# A nanobody against the sulfur carrier subunit of molybdopterin synthase

The most distinctive residue of this site was the glycine at the very end of the target chain, which in this protein family carries sulfur for molybdenum cofactor synthesis. The target was the molybdopterin synthase sulfur carrier subunit from Cyanophyceae, and the binder was a nanobody.

Target sequence: MSAPLQITIKLFAIYQETYGTEVLHWQVAPGSTVMDVFQRILSEHPSLAEWQAVTRFGVNLEFVSPETVLQEGDEVVLIPPVSGG

Starting nanobody: EVQLVESGGGLVQAGGSLRLSCVASGITISNDLMAWYRQPPGNERDWVATIVLKMTLYADSVKGRFTVSRDNAKNTLYLQMNSLEPEDTATYYCWDDDHKIWGQGTLVTVSS

This is the structural model for those sequences.
Amino acid sequence: MSAPLQITIKLFAIYQETYGTEVLHWQVAPGSTVMDVFQRILSEHPSLAEWQAVTRFGVNLEFVSPETVLQEGDEVVLIPPVSGG
Amino acid sequence: EVQLVESGGGLVQAGGSLRLSCVASGITISNDLMAWYRQPPGNERDWVATIVLKMTLYADSVKGRFTVSRDNAKNTLYLQMNSLEPEDTATYYCWDDDHKIWGQGTLVTVSS
């Protein structure tokens, strides 16, 4: 059996406000994608679904597609639009 | 005391360039989501650019002409504005989303 991956999720704007923290430390199954991480976020906080179409994703400081497969130690960033105020 | 102070605005002819600075005091901005906004005369404040970590995003109207950057050692956010057009005339504001504070704004006027 493969060991789970350890990843970090840095939260900003609405994601930070919703979770009440700046960072999540998660374990995910090998082969998990950025979209799998986002789907778990939506399952925990369904109100965030309205932001899905406008959220950009980063892994290790690079913009990535949601289909990107995660690796051990990856840093995932969710970047929503910033409305100001 | 905590504040963001913009500078570098002024009058410039179309096609010219300006670099805006936003100096932070009382907070450290190195890990914050920071953004530039602008308010054209008589209009609403519009988003211009965002920087988070080392990743940057731009409004379509400025893409390719404007560059946002951050110097963590100087605790300063920059906006390099090239190929300026009269439509870029506005008061420019910096925003720190993590601390929820605005700067006072700096006026940019682009003459034709």
């Amino acid at each position: 059996m493969s060991a789970p991956l350890q990843i970090t999720i840095k939260l900003f704007a609405i994601y930070q406000e919703t979770y009440g923290t700046e960072v999540l430390h998660w374990q995910v199954a090998p082969g998990s994608t950025v979209m799998d991480v986002f789907q778990r976020i939506l399952s925990e906080h369904p109100s965030l679904a309205e932001w899905q179409a406008v959220t950009r994703f980063g892994v290790n400081l690079e913009f990535v597609s949601p289909e990107t497969v995660l690796q051990e130690g990856d840093e995932v960033v969710l970047i929503p639009p910033v409305s100001g105020g | 005391e905590v504040q963001l102070v913009e500078s570098g605005g002024g009058l410039v002819q179309a096609g010219g360039s300006l670099r805006l600075s936003c100096v932070a005091s009382g907070i450290t901005i190195s890990n914050d989501l920071m953004a530039w906004y602008r308010q054209p005369p008589g209009n609403e404040r519009d988003w211009v650019a965002t920087i988070v970590l080392k990743m940057t995003l731009y409004a379509d109207s400025v893409k390719g002409r404007f560059t946002v950057s951050r110097d963590n050692a100087k605790n300063t956010l920059y906006l390099q504005m090239n190929s300026l057009e009269p439509e870029d005339t506005a008061t420019y504001y910096c925003w720190d989303d993590d601390h929820k504070i605005w700067g006072q704004g700096t006026l940019v006027t682009v003459s034709s």

Every structure and outcome here came from a computed view of the interface, not from a laboratory measurement. Residues are numbered sequentially along each chain rather than by an antibody scheme. Each mutant was made from, and compared with, the current lead, initially the starting nanobody.

## The CDR2 face

The first mutant combined V52A, L53P and L57S in CDR2. The binder's Val52 had rested on target Phe12 and Ile79, its Leu53 on Phe12 and Leu61, and its Leu57 on Arg56 and Phe63. The predicted effect on binding, judged against the current lead, was a large reduction. The nanobody could not be placed reliably, so there were no new contacts to inspect. Lost hydrophobic surface or a proline-constrained backbone may have been responsible.

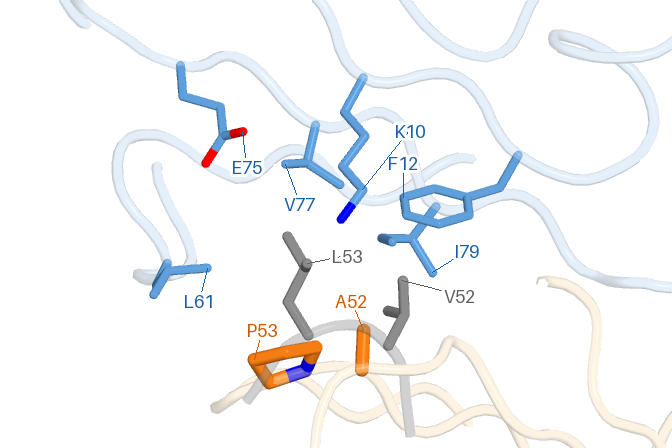
L53P and V52A near target Phe12, Leu61 and Ile79, with old side chains gray, new ones orange and target residues blue. The close-ups each come from a single predicted structure, whose polar contacts are dashed; the description keeps to bonds found in a majority of the models.

L53E put a carboxylate in place of the leucine lying against target Phe12 and Leu61. When assessed, this binder was predicted to fall far short of the current lead. Its Glu53 kept the Leu61 contact and formed a salt bridge with target Lys10, but left Phe12 and sat close to target Glu75. The bridge probably could not pay for the lost packing and the neighboring negative charge.

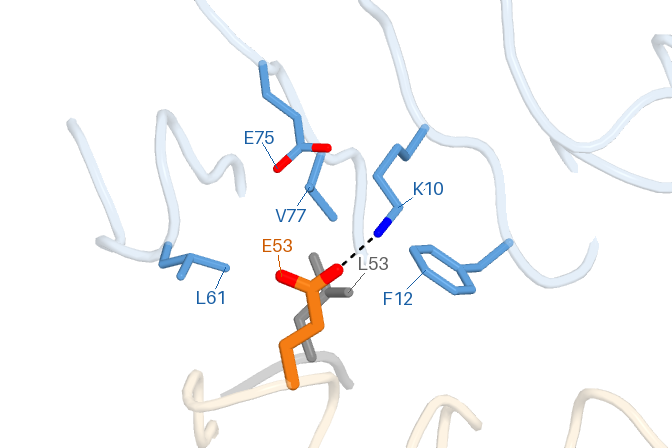
L53E among target Lys10, Phe12, Leu61 and Glu75.

L53H, M55F and D98W came together. Binder Leu53 had touched target Phe12 and Leu61, while binder Met55 had covered target Gly58, Leu61, Phe63 and Ile79. In CDR3, Asp98 had hydrogen-bonded to target Gln16, close to Glu22. Carrying these substitutions, the modelled complex appeared much less stable than that of the current lead. The new Phe55 added target Glu62 and the new Trp98 lay against Gln16 and Glu22, but the histidine lost Phe12, and binder Trp95 left target Gly84 and Gly85. Those losses may have dominated, though no single substitution could be blamed.

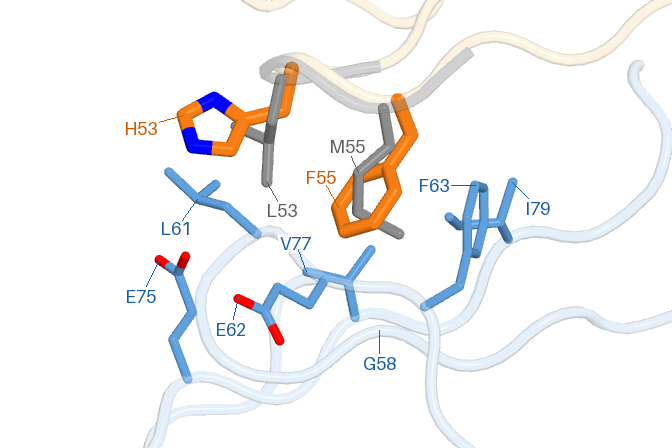
M55F and L53H beside target Leu61, Glu62, Phe63 and Ile79.

L57S alone shortened the side chain that had leaned on target Arg56 and Phe63. With it in place, the binder appeared in the prediction to underperform the current lead by a wide margin. The serine only grazed Arg56 and no longer reached Phe63, suggesting that this patch needed a sizeable nonpolar cover.

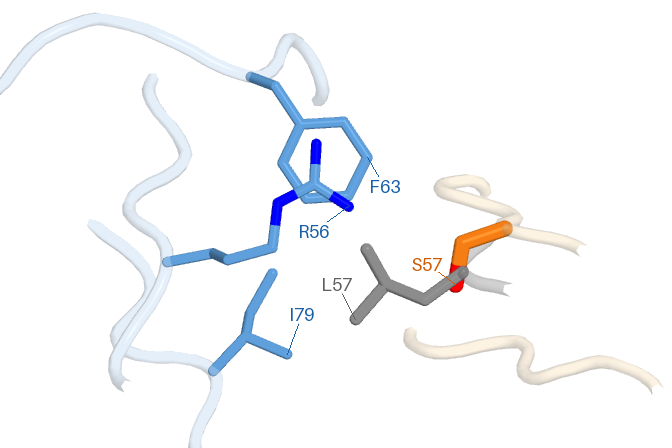
L57S opposite target Arg56 and Phe63.

## CDR3 beside the target helix

D98Y replaced the CDR3 aspartate that hydrogen-bonded to Gln16 of the target helix while sitting near target Glu22. It was expected to improve binding, and this mutant became the current lead. The tyrosine packed against both residues and hydrogen-bonded to Glu22, although binder Tyr37 lost its packing against target Val82. A likely repulsion had been exchanged for a favorable contact.

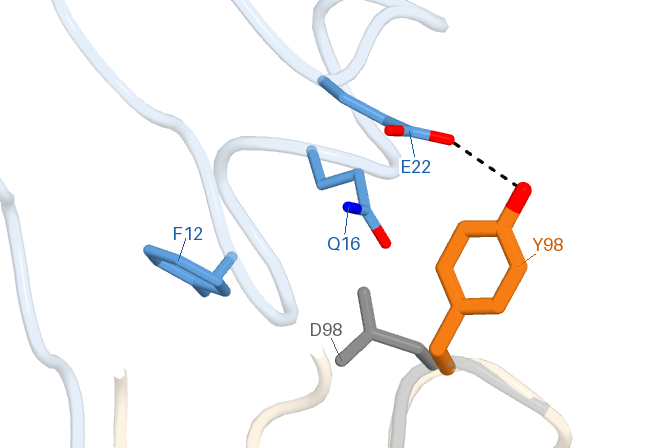
D98Y with target Gln16 and Glu22.

Next door, D97G removed a side chain that touched target Ala13 and Val82 and lay near Glu17. In terms of predicted binding, it was a large step backward from the current lead. The glycine made no lasting contact, and binder Trp95 lost target Gly84. Any relief of charge repulsion was apparently outweighed by lost packing and perhaps a looser CDR3.

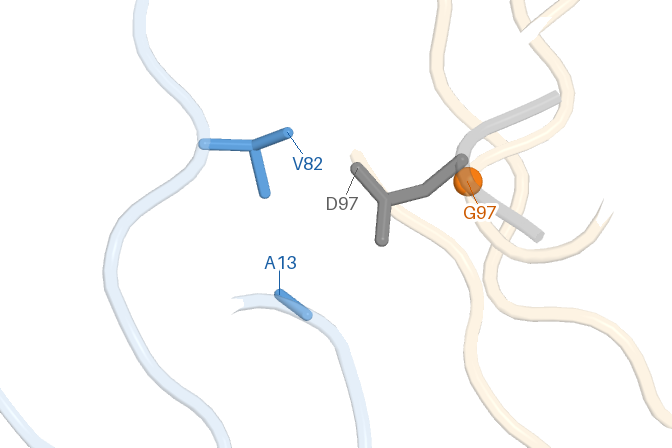
D97G next to target Ala13 and Val82.

Y98R put a positive side chain where the tyrosine had met target Gln16 and Glu22. Its computed effect on binding was about neutral, and the current lead kept Tyr98. The arginine traded the ring's contacts for a salt bridge to Glu22. Either way of satisfying that carboxylate seemed to serve.

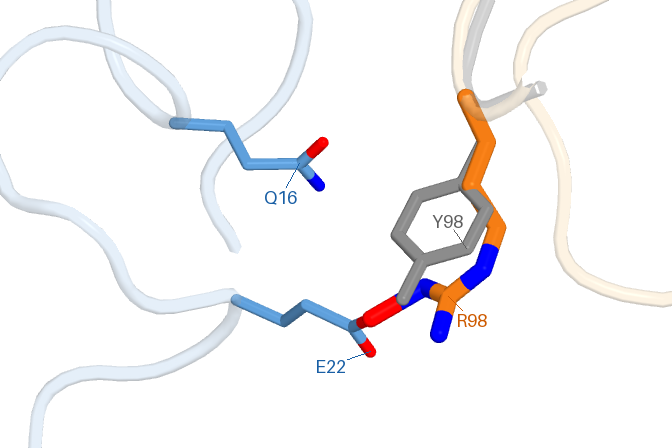
Y98R facing target Gln16 and Glu22.

## Around target Phe12

The next mutant joined L53E, T56V and D97N. The binder's Leu53 had contacted target Phe12 and Leu61, its Thr56 had brushed Phe63, and its Asp97 had met Ala13 and Val82. On assessment, it was predicted to underperform the current lead severely. The glutamate again bridged to target Lys10 near Glu75 and lost Phe12, the valine still only brushed Phe63, and the asparagine kept just Ala13. L53E had been costly alone and may have explained much of this result.

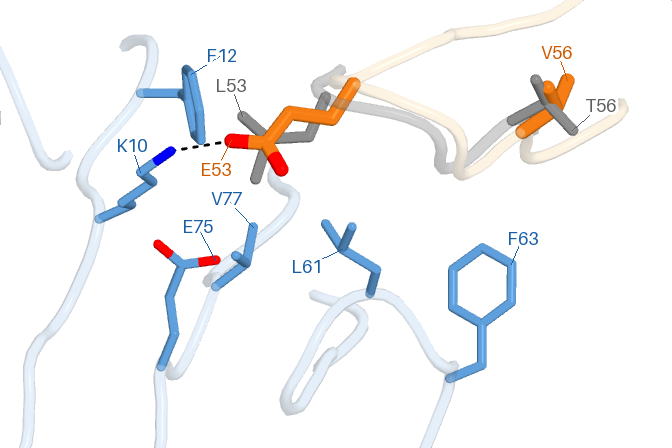
L53E and T56V with target Lys10, Phe12, Leu61, Phe63 and Glu75.

L53Y set an aromatic ring at the leucine's seat on target Phe12 and Leu61. Carrying it, the computed complex appeared less stable than that of the current lead. The tyrosine kept both contacts and hydrogen-bonded to target Lys10. Among other shifts, binder Met55 lost target Gly58 and binder Tyr98 lost target Gln16, so the larger ring may have disturbed the overall fit.

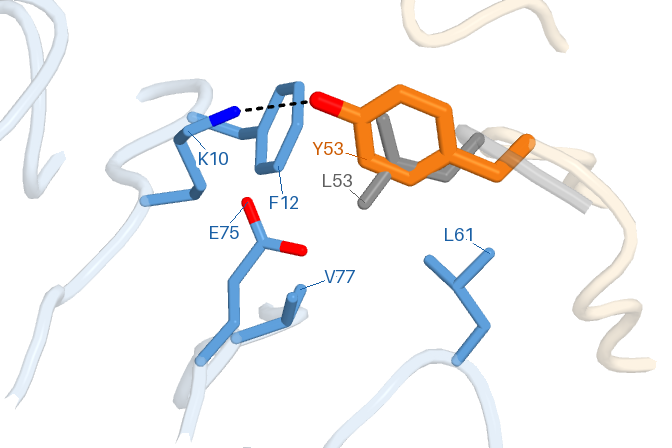
L53Y near target Lys10, Phe12 and Leu61.

D32N and L33M in CDR1 arrived with T56S in CDR2. The binder's Asp32 had no persistent partner, its Leu33 lay on target Phe12 and Val82, and its Thr56 skimmed Phe63. With these in place, the binder was predicted to outbind the current lead, and all three were carried forward. The methionine additionally reached target Pro80, while the other two positions gained nothing. Binder Ala35 and Tyr37 closed onto Val82, and Tyr37 onto target Gly84, though binder Asp97 left target Ala13. The longer, flexible methionine was the plausible cause, but it was not tested alone.

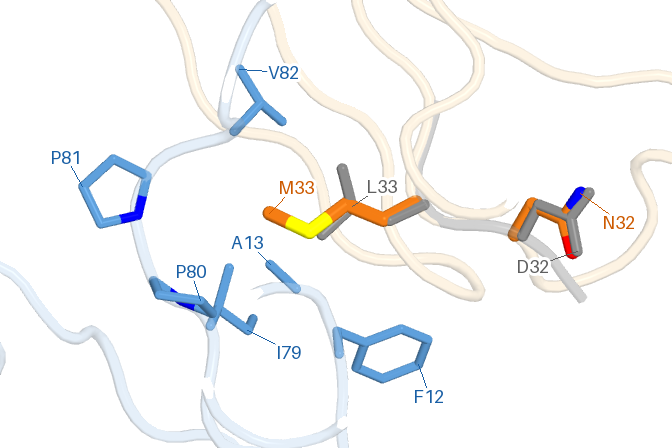
L33M and D32N with target Phe12, Pro80 and Val82.

## The target's tail and the adjoining hydrophobic patch

T50F enlarged a CDR2 threonine that touched target Val82. It was expected to weaken binding. The phenylalanine kept Val82 and added target Ile79, so the contacts did not explain the result; crowding was one possibility.

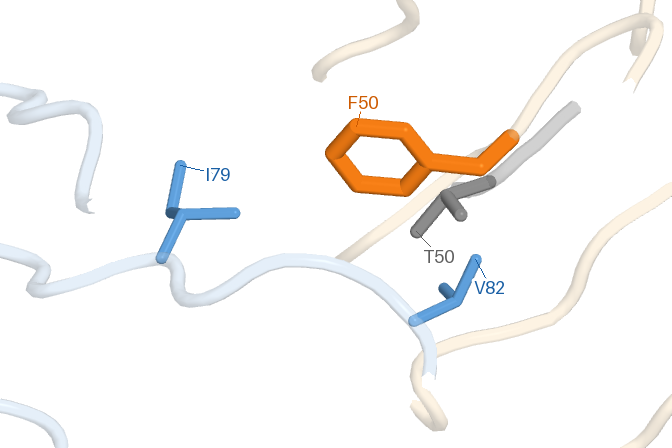
T50F beside target Ile79 and Val82.

W95H changed the CDR3 tryptophan lying against the target's terminal Gly84 and Gly85. For predicted binding, this was a step backward from the current lead. The histidine found no stable partner, binder Met33 and Ala35 lost target Val82, and binder Tyr37 lost its packing on Gly84. Glycines leave their backbone exposed, and the broad indole probably offered a platform that the smaller ring could not.

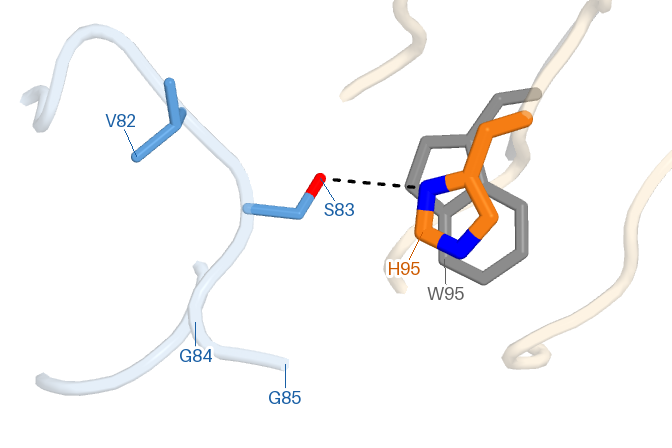
W95H alongside target Val82, Ser83, Gly84 and Gly85.

L53F offered target Phe12 and Leu61 a plain phenyl ring instead of leucine. The modelled effect on binding, against the current lead, was a reduction. Both contacts survived, and binder Met55 even gained target Val77. The contacts gave no explanation, though a flat ring may have fitted less well than a branched side chain.

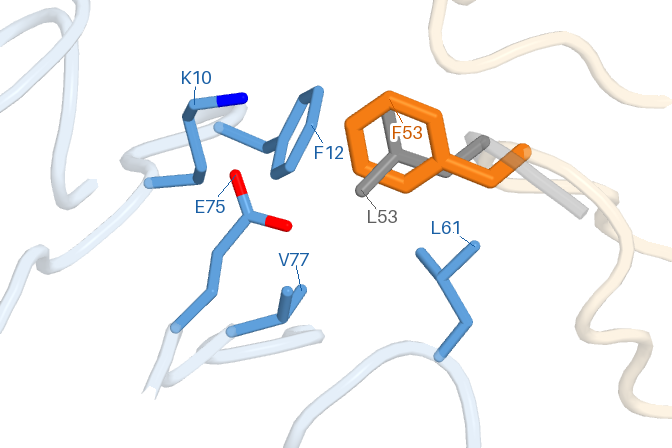
L53F with target Phe12, Leu61 and Val77.

D97E lengthened the CDR3 aspartate, which by now touched target Val82 and hydrogen-bonded to the side chain and backbone of Ser83, still near Glu17. When assessed, the binder was predicted to outperform the current lead, and it took that place. The glutamate kept those interactions and added packing against target Ala13 and Ser83. The extra methylene seemed to improve the fit even though the like charge remained nearby.

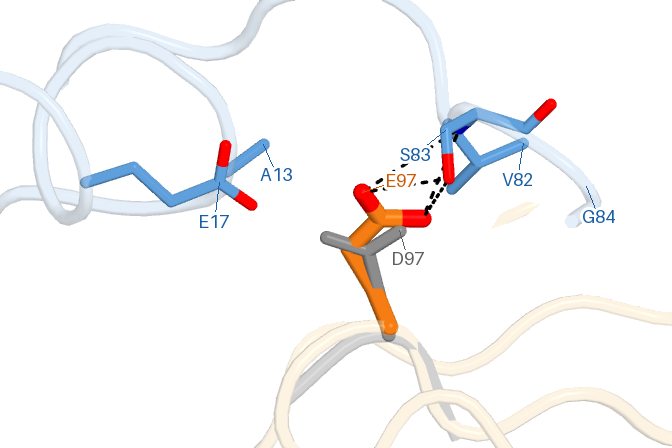
D97E among target Ala13, Glu17, Val82 and Ser83.

L53W put the largest side chain where leucine met target Phe12 and Leu61. Carrying it, the predicted complex appeared less stable than that of the current lead. The indole lay against target Lys10, Leu61 and Glu75 but not Phe12, perhaps because it was too bulky for the leucine's niche.

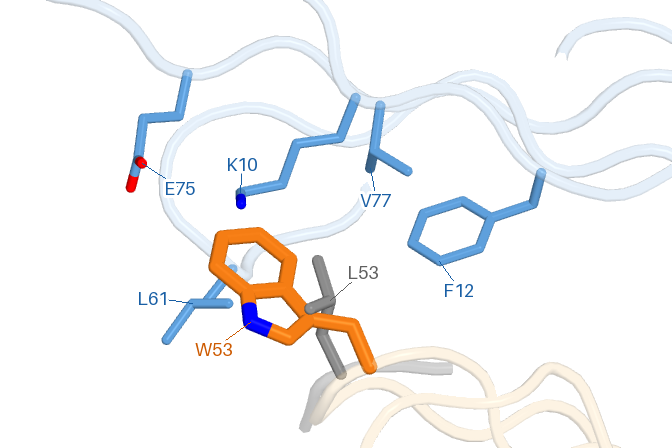
L53W near target Lys10, Phe12, Leu61 and Glu75.

M33L, E97D and Y98D restored three starting residues. The binder's Met33 had touched target Phe12, Pro80 and Val82; its Glu97, Ala13, Val82 and Ser83; and its Tyr98, Gln16 and Glu22. With these reversions in place, the modelled binder appeared to underperform the current lead greatly. The leucine missed Pro80, and both aspartates made only glancing contacts. This supported the joint value of the three longer side chains without separating their shares.

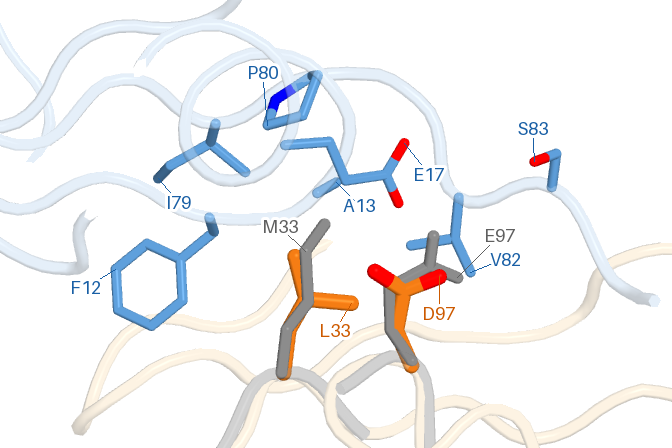
M33L and E97D with target Phe12, Ala13, Pro80, Val82 and Ser83.

E97N put a shorter, neutral amide in place of the glutamate that packed against target Ala13 and Val82 and hydrogen-bonded to Ser83. It was expected to weaken binding. The asparagine scarcely reached those residues and lost the hydrogen bonds, which probably mattered more than removing a negative charge near target Glu17.

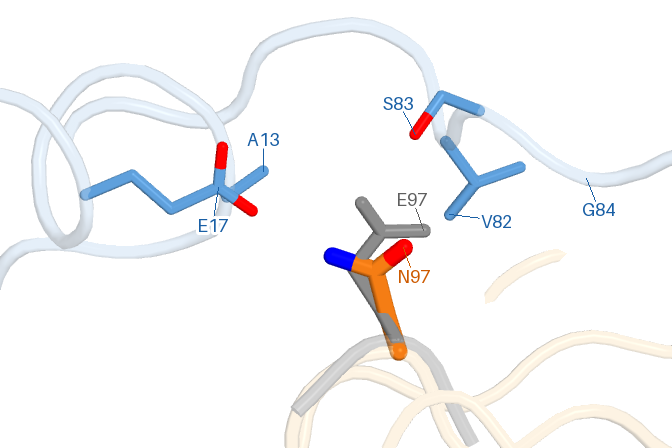
E97N opposite target Ala13, Glu17, Val82 and Ser83.

## The whole interface

The best design carried D32N, L33M, T56S, D97E and D98Y. It was predicted to bind far better than the starting nanobody, with a confidently modelled interface.

Final nanobody: EVQLVESGGGLVQAGGSLRLSCVASGITISNNMMAWYRQPPGNERDWVATIVLKMSLYADSVKGRFTVSRDNAKNTLYLQMNSLEPEDTATYYCWDEYHKIWGQGTLVTVSS

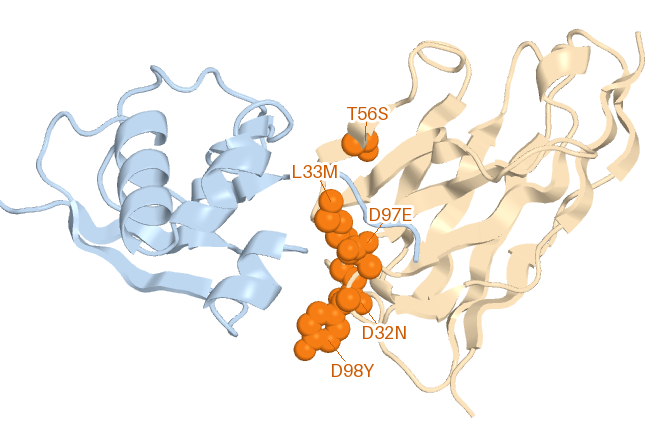
The final complex, with the target pale blue, the binder pale orange and side chains that differ from the start as orange spheres.

The predictions favored a close-fitting aliphatic cover over target Phe12, Leu61, Phe63 and Ile79, supplied by binder Val52, Leu53, Met55 and Leu57. Leucine was preferred to every alternative tried at binder position 53. Along the target's tail, they favored binder Met33 against Pro80 and Val82, although that evidence came only from combined substitutions, and the broad ring of binder Trp95 against the terminal glycines. Framework Tyr37 and Trp102 also lined the tail but were never varied.

In CDR3, the predictions favored glutamate at position 97, long enough to pack while hydrogen-bonding to target Ser83, and a partner for target Glu22 at position 98, either tyrosine or arginine. Binder Lys100, left unchanged throughout, paired with target Glu17. The computed results argued against an acid or an aromatic ring at binder position 53, phenylalanine at 50, aspartate at 98, and smaller side chains at 57, 95 or 97. An added salt bridge or hydrogen bond did not by itself improve predicted binding; the side chain apparently had to suit the shape of its site as well.